# Substitutions in a minibinder directed at a Laceyella DUF2487 family protein

The starting design is a 76-residue helical minibinder that lays its second and third helices, and the loop between them, against a DUF2487 family protein from Laceyella. All structures and binding outcomes here are predicted by computation, not measured by experiment.

Target sequence: MILKGIDREQWGSVAAYVDTLLLPISPVRLTGKMLQVDESLFIDELANDLEEKLRGRLLLLPAISYIGQNPEVFKPYINEIIKEMANSGFTYLILLADRAHAAILEDLQEAFAEKTGLVIITHTVEQGEQEGREANLEQAKDQLYQKVLEAWQNHA

Starting binder sequence: GRPVEAYRERFERALERFSPGEYFERLFEFFNEYLFEEYSDRDVRDLRDLSEEDRAEVILIYREFWRALLRRRRAQ

Binder F28, F31, L47 and Y62 surround target Y17. Binder F24 and W66 rest on the target loop around R55 and G56, while binder L70 meets the target helix bearing L149 and W152. Binder R48 and R63 form salt bridges with target E9 and D19, respectively. Each design is compared with its parent, the best design so far.

## Design 1

With Y to H at position 62 and R to L at position 73, the binder is predicted to perform worse than the parent. In the parent, these helix 3 residues hydrogen-bond to the backbone of target G56 and K53, respectively. The variant cannot be placed reliably, so its contacts are unknown, and the parent stays.

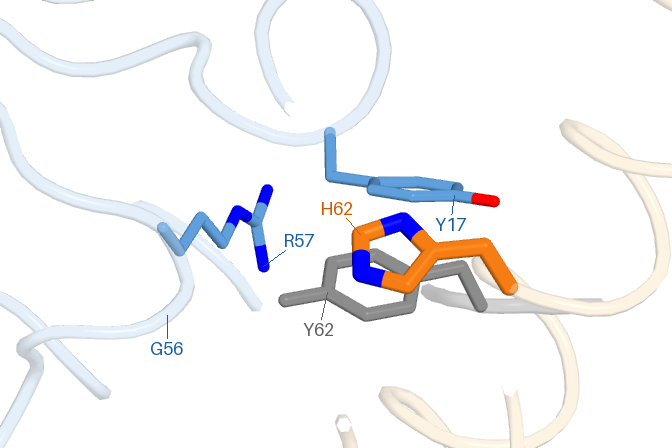
Y to H at position 62 near target Y17, G56 and R57, with the old side chain gray, the new one orange and target residues blue. Dashes in these pictures mark polar contacts in a single prediction; the text goes by what most predictions agree on, which may be fewer bonds.

## Design 2

Once Y to F at position 62 and R to A at position 74 are introduced, the predicted interaction weakens. Binder R74 only grazes target Q153, whereas binder Y62 lies against target Y17 and bonds to the target backbone. Losing the tyrosine hydroxyl is a plausible cause, though no dependable structure confirms it. Neither substitution is kept.

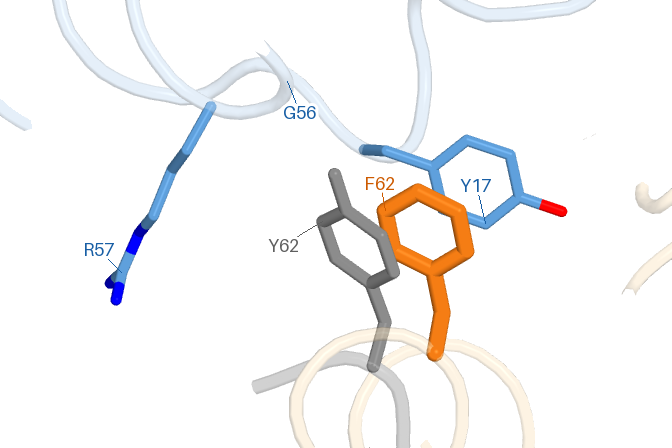
Y to F at position 62, beside target Y17, G56 and R57.

## Design 3

If G to S at position 21, F to M at position 31 and W to Q at position 66 are introduced, binding is expected to improve greatly. Binder position 21 still lacks a steady contact, and M31 keeps the contact with target Y17. Binder W66 spans target L54 to R57 and W152, while Q66 touches only target R57.

Elsewhere, binder F24 gains target L54, binder L47 gains target A16, and binder R63 bonds to the backbone of target Y17, although binder L70 loses target L149. Removing the bulky indole may let its neighbors settle, but no substitution is isolated. This design becomes the parent.

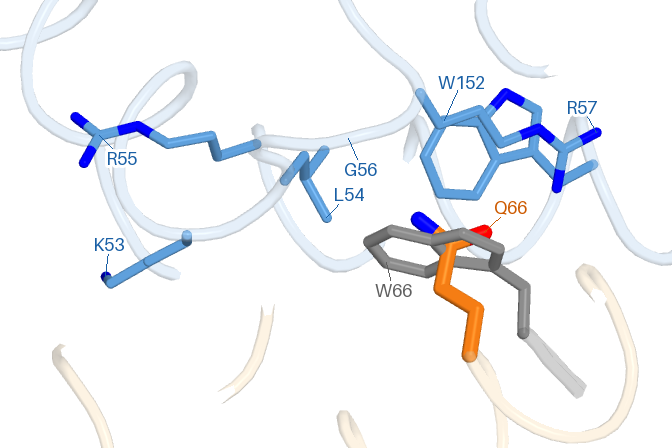
W to Q at position 66, with target K53 to R57 and W152.

## Design 4

In the variant with M to Y at position 31, R to E at position 63 and R to I at position 74, the modelled interaction is much weaker. The parent's R63 pairs with target D19, so glutamate would replace attraction with repulsion. Tyrosine at 31 might also crowd target Y17. Both are inferences, since the variant's placement is uncertain, and the parent stands.

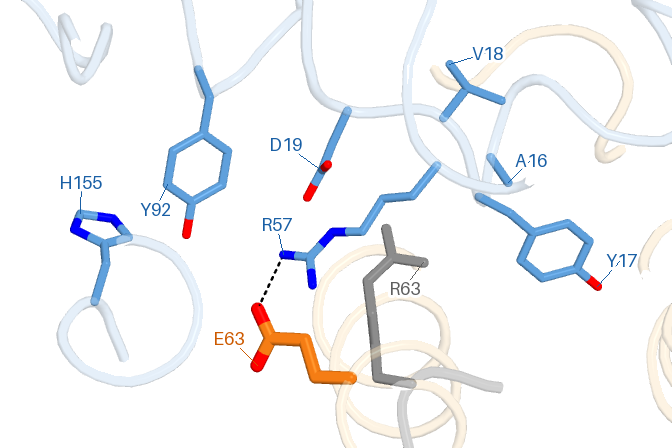
R to E at position 63, near target Y17, D19 and R57.

## Design 5

Together, R to Q at position 67 and R to L at positions 73 and 74 seem to help predicted binding. These helix 3 arginines make little or no target contact. Both leucines now rest on target L149, binder L74 also meets target Q153, and binder Q67 brushes target A156.

The binder shifts, bringing its S21 to target K53 and its F24 to target R57 and W152, while some contacts elsewhere lapse. Nonpolar cover for target L149 may underlie the gain. All three substitutions carry forward.

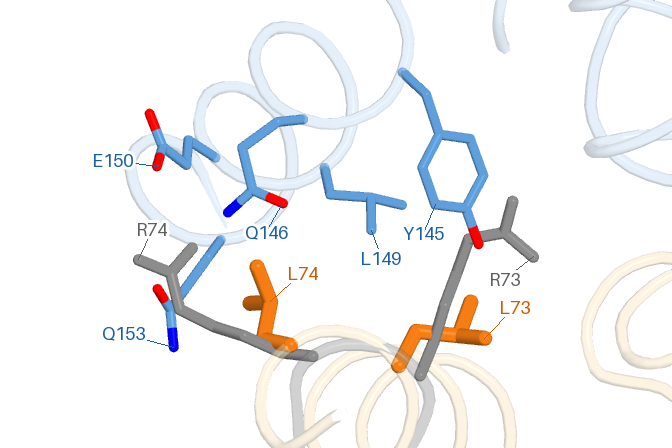
R to L at positions 73 and 74 near target L149 and Q153, with the old binder laid onto the new pose.

## Design 6

Computationally, the binder carrying F to V at position 28, Y to T at position 62 and L to R at position 70 binds far less favorably than the parent. Two rings that flank target Y17 give way to short side chains, and a charge replaces the leucine against target L149 and W152. Either patch could suffer, but no reliable arrangement emerges. The design is dropped.

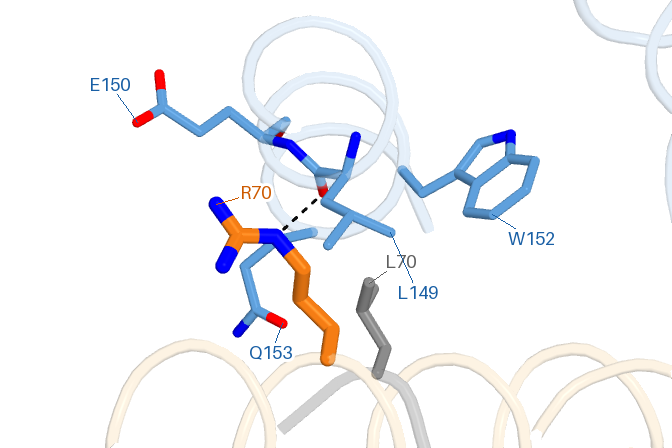
L to R at position 70, with target L149, W152 and Q153.

## Design 7

The form with L to A at position 35, Y to W at position 62 and L to I at position 73 is predicted to perform far worse than the parent, which is retained. The parent's L35 only skims target Y17, its Y62 bonds to that residue's backbone, and its L73 meets target L149. Tryptophan may fail to reproduce the bond, although the new contacts cannot be established.

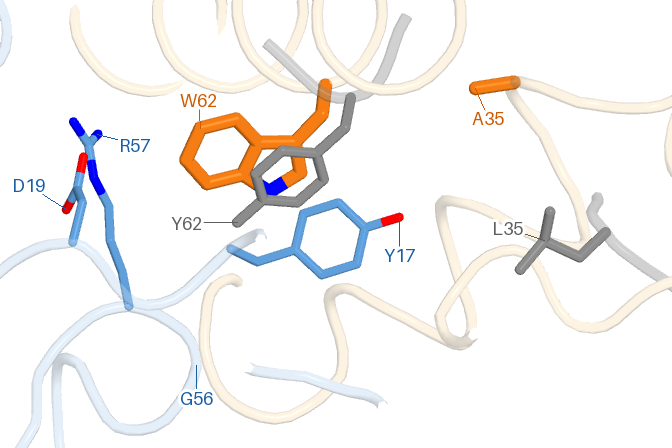
Y to W at position 62 and L to A at position 35, near target Y17, D19, G56 and R57.

## Design 8

Once E to M at position 25 and N to H at position 32 are introduced, the computed interaction strengthens. Position 25, in binder helix 2, keeps its main-chain hydrogen bond and contact with target R55, and methionine additionally reaches target M1 and G56. Position 32 has no steady contact before or after, so the flexible, nonpolar methionine is the likelier contributor. Both substitutions are kept.

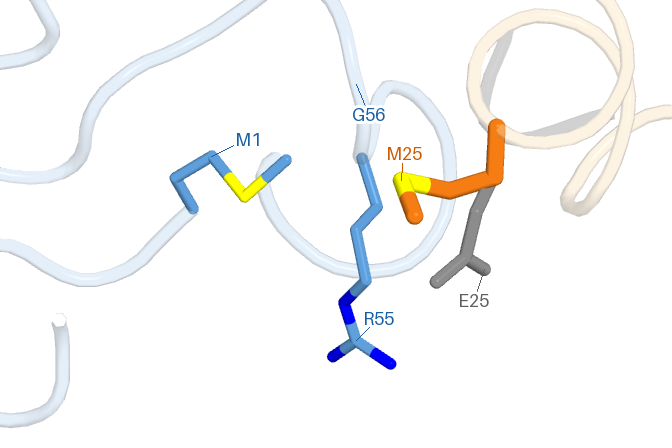
E to M at position 25, with target M1, R55 and G56.

## Design 9

If F to Y at position 24, Y to W at position 62 and L to E at position 70 are introduced, binding is expected to weaken sharply. Binder positions 24 and 25 lose target G56. Binder W62 still touches target Y17 but lacks the backbone bond. Binder E70 leaves target L149, gaining a salt bridge to target R57 and a hydrogen bond to target Q153. The new polar contacts apparently do not repay the losses, and the parent stays.

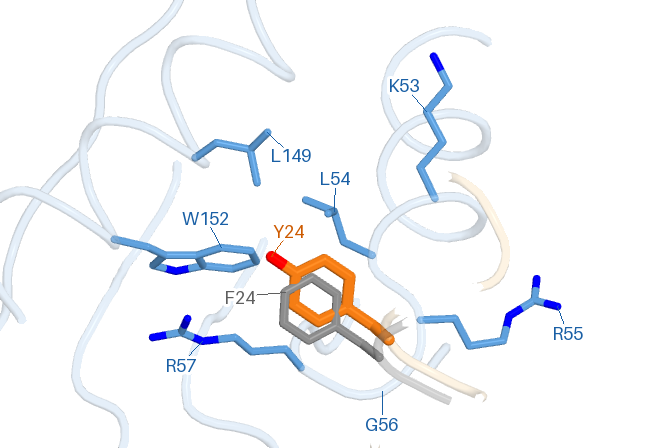
F to Y at position 24, among target L54, G56, R57 and W152.

## Design 10

In the variant with Y to M at position 62, Q to Y at position 67 and L to W at position 74, the predicted interaction is greatly weakened. Binder Y67 sits more firmly on target A156, and W74 adds target E150 and a hydrogen bond to target Q153. However, binder M62 lacks the bond to the backbone of target Y17, and binder R48 loses its salt bridge to target E9. These losses may outweigh the added surface. Nothing is carried forward.

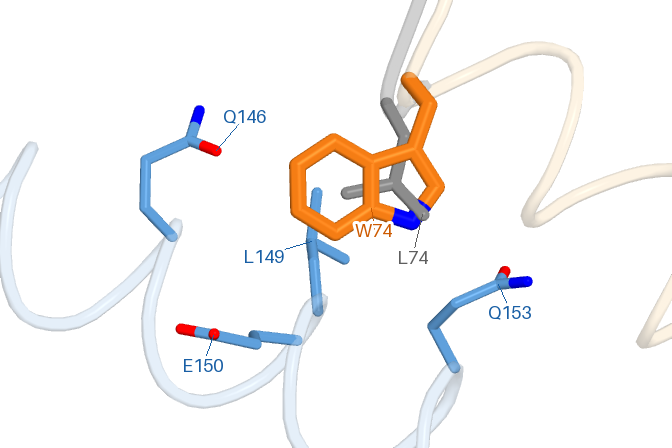
L to W at position 74, beside target L149, E150 and Q153.

## Design 11

Combining F to Y at position 28 with Q to D at positions 66 and 67 seems to hurt predicted binding. Binder Y28 adds a hydrogen bond to target S13, and D66 a salt bridge to target R57, while D67 remains peripheral. Binder R63, however, now lies near the like-charged target R57, and binder R48 no longer pairs with target E9. The net electrostatic change may be unfavorable. The parent is kept.

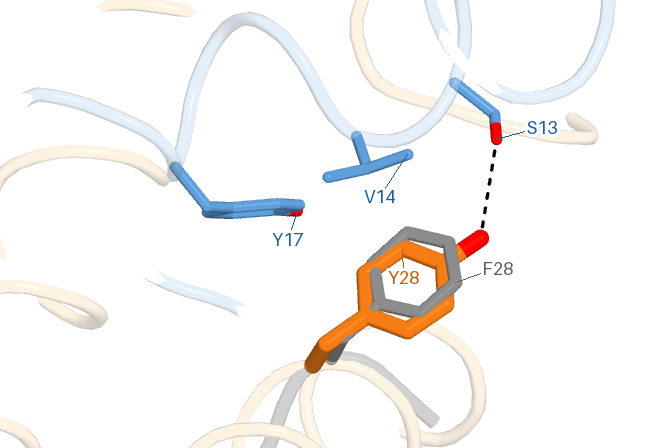
F to Y at position 28, with target S13, V14 and Y17.

## Design 12

Computationally, the binder carrying F to I at position 28 and I to L at position 59 binds more favorably than the parent. Binder I28 retains target V14 and Y17 and adds target G56. Binder L59 reaches target Y17, where the parent's isoleucine makes no steady contact. Binder H32 also bonds to the backbone of target S13, though binder D46 approaches the like-charged target E9. A closer fit around target Y17 plausibly explains the gain, and this design becomes the parent.

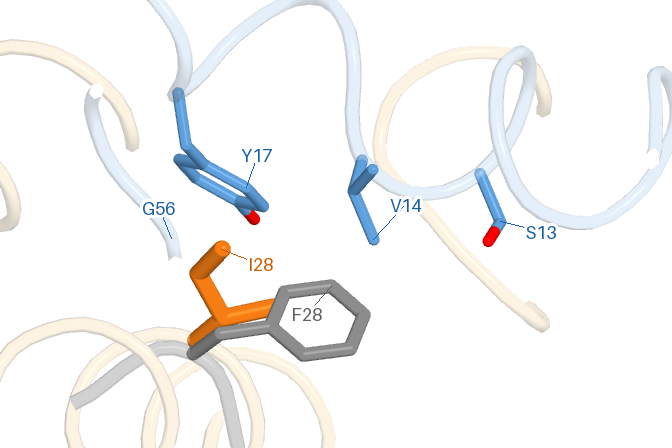
F to I at position 28, near target S13, V14, Y17 and G56.

## Design 13

The form with F to L at position 18, L to I at position 47 and E to Q at position 64 is predicted to perform on a par with the parent. Binder positions 18 and 64 stay off the interface. In the binder loop, I47 keeps target Y17 and adds target A16, suggesting that either aliphatic shape fits. The parent is unchanged.

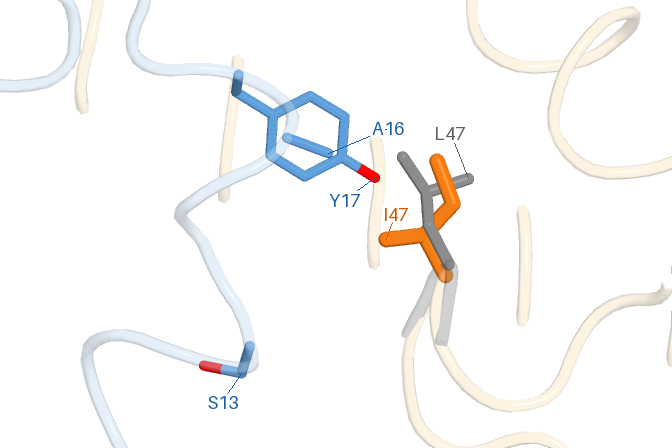
L to I at position 47, with target S13, A16 and Y17.

## Design 14

Once F to Y at position 24, M to A at position 25 and L to R at position 74 are introduced, the predicted interaction persists at about the same strength. Binder A25 keeps only its main-chain bond to target R55. Binder Y24 adds a hydrogen bond to target R57, binder R74 adds target E150, and binder Q66 bonds to target D19 and R57. These gains may offset the lost methionine packing. The parent remains.

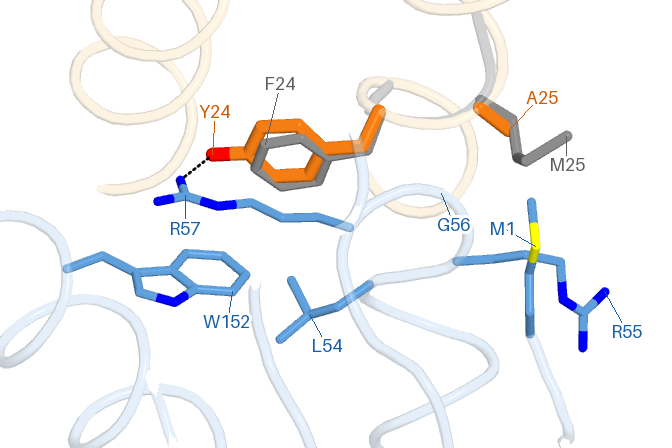
F to Y at position 24 and M to A at position 25, with target M1, L54 to R57 and W152.

## Design 15

If S to G at position 21, M to E at position 25 and R to A at position 48 are introduced, binding is expected to weaken. Binder G21 scarcely reaches target K53, and E25 gives up target M1 and G56. Binder A48 loses the arginine's salt bridge to target E9 and its bond to the backbone of target G12. Any of these losses could contribute, and the design is set aside.

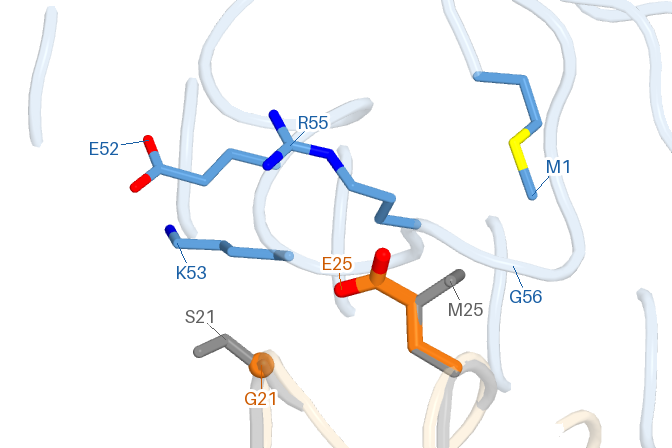
M to E at position 25 and S to G at position 21, near target M1, K53, R55 and G56.

## Design 16

In the variant with R to T at position 17, M to A at position 25 and Y to H at position 62, the modelled interaction is far weaker. Binder position 17 stays outside the interface, H62 disengages from target Y17, and A25 loses even the main-chain bond to target R55. Because design 14 accommodates that alanine, albeit in different company, the histidine is the stronger suspect. The parent stands.

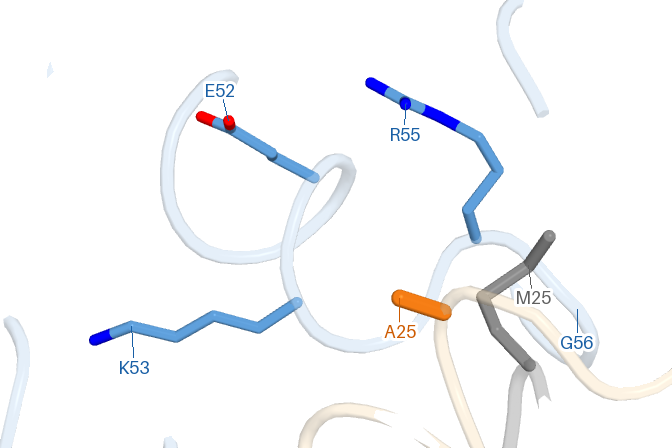
M to A at position 25 near target E52, K53, R55 and G56, with the old binder laid onto the new pose.

## Design 17

Together, P to T at position 20, I to M at position 28 and R to F at position 48 seem to hurt predicted binding severely. The parent's P20 is marginal, while its I28 fits against target V14, Y17 and G56. Phenylalanine cannot reproduce the polar bonds from binder R48 to target E9 and G12, but without a trustworthy structure the cause remains open. None is adopted.

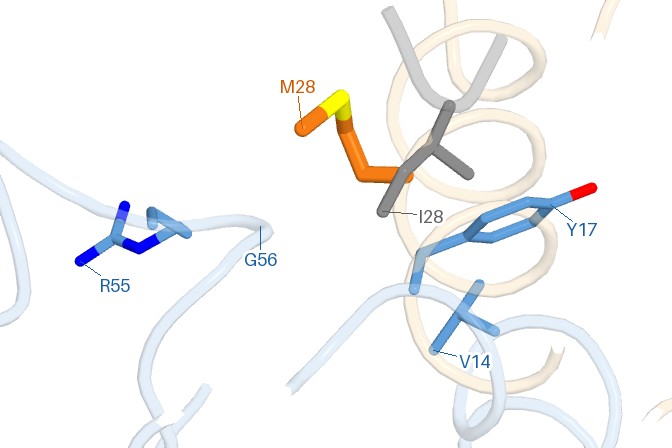
I to M at position 28 near target V14, Y17 and G56, with the variant laid onto the earlier design's pose.

## Design 18

Computationally, the binder carrying F to R at position 36 and D to G at position 43 binds comparably to the parent. Neither site, in helix 2 and the following loop respectively, engages the target steadily before or after, which probably explains the tolerance. The parent is retained.

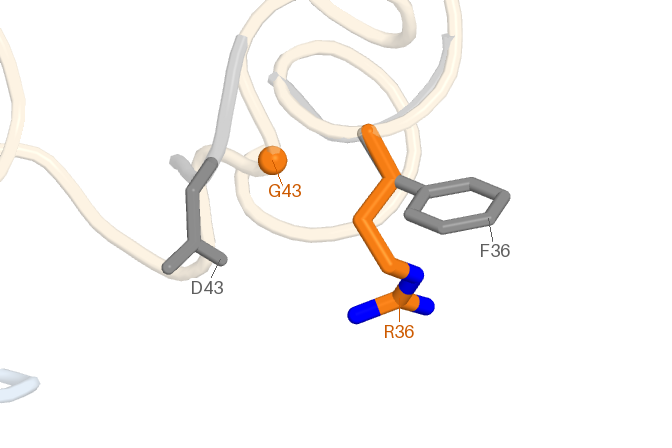
F to R at position 36 and D to G at position 43, with no target residue close enough to be drawn.

## Design 19

The form with L to F at position 59 and L to I at position 74 is predicted to perform about as well as the parent. Binder F59 trades target Y17 for neighboring A16, and binder I74 preserves the contacts with target L149 and Q153. Both sites seem to allow some variation in nonpolar shape. Neither substitution is kept.

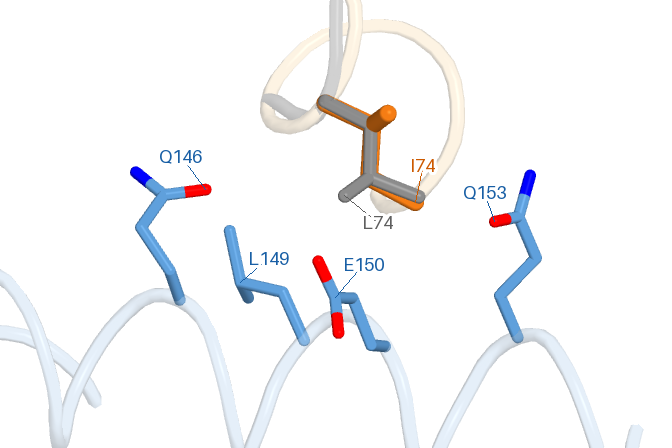
L to I at position 74, beside target L149 and Q153.

## The best design and what the target favors

Design 12 is the best overall, with a confidently modelled interface and far better predicted binding than the start. Its substituted residues are S21, M25, I28, M31, H32, L59, Q66, Q67, L73 and L74.

Final binder sequence: GRPVEAYRERFERALERFSPSEYFMRLIEFMHEYLFEEYSDRDVRDLRDLSEEDRAEVLLIYREFQQALLRRLLAQ

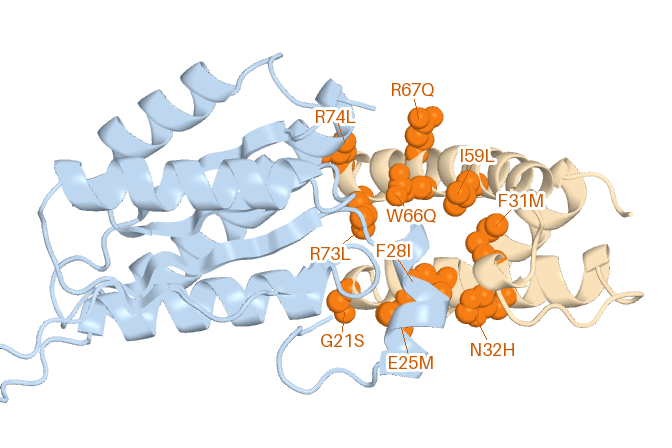
The final complex, with the target pale blue, the binder pale orange and side chains that differ from the start as orange spheres.

The predictions favor a nonpolar enclosure for target Y17, built from binder I28, M31, L47 and L59, with binder Y62 supplying both a ring and a hydrogen bond to the target backbone. Every design that replaces this tyrosine fares worse, although none changes it alone. Nearby, they favor arginine at binder position 48, which engages target E9 and G12.

Along the target loop from R55 to R57, the preferred binder has an aromatic ring at 24, a main-chain hydrogen bond and methionine packing at 25, and glutamate at 66. The target helix bearing L149, W152 and Q153 is well served by leucines at binder positions 70, 73 and 74, with 74 also accepting isoleucine or arginine in the combinations tried.

The predictions argue against replacing binder Y62 or R48, putting a charge at position 70, or reversing the charge at 63, though each warning rests on combined substitutions. They also disfavor adding hydrogen bonds or salt bridges at the expense of these established contacts.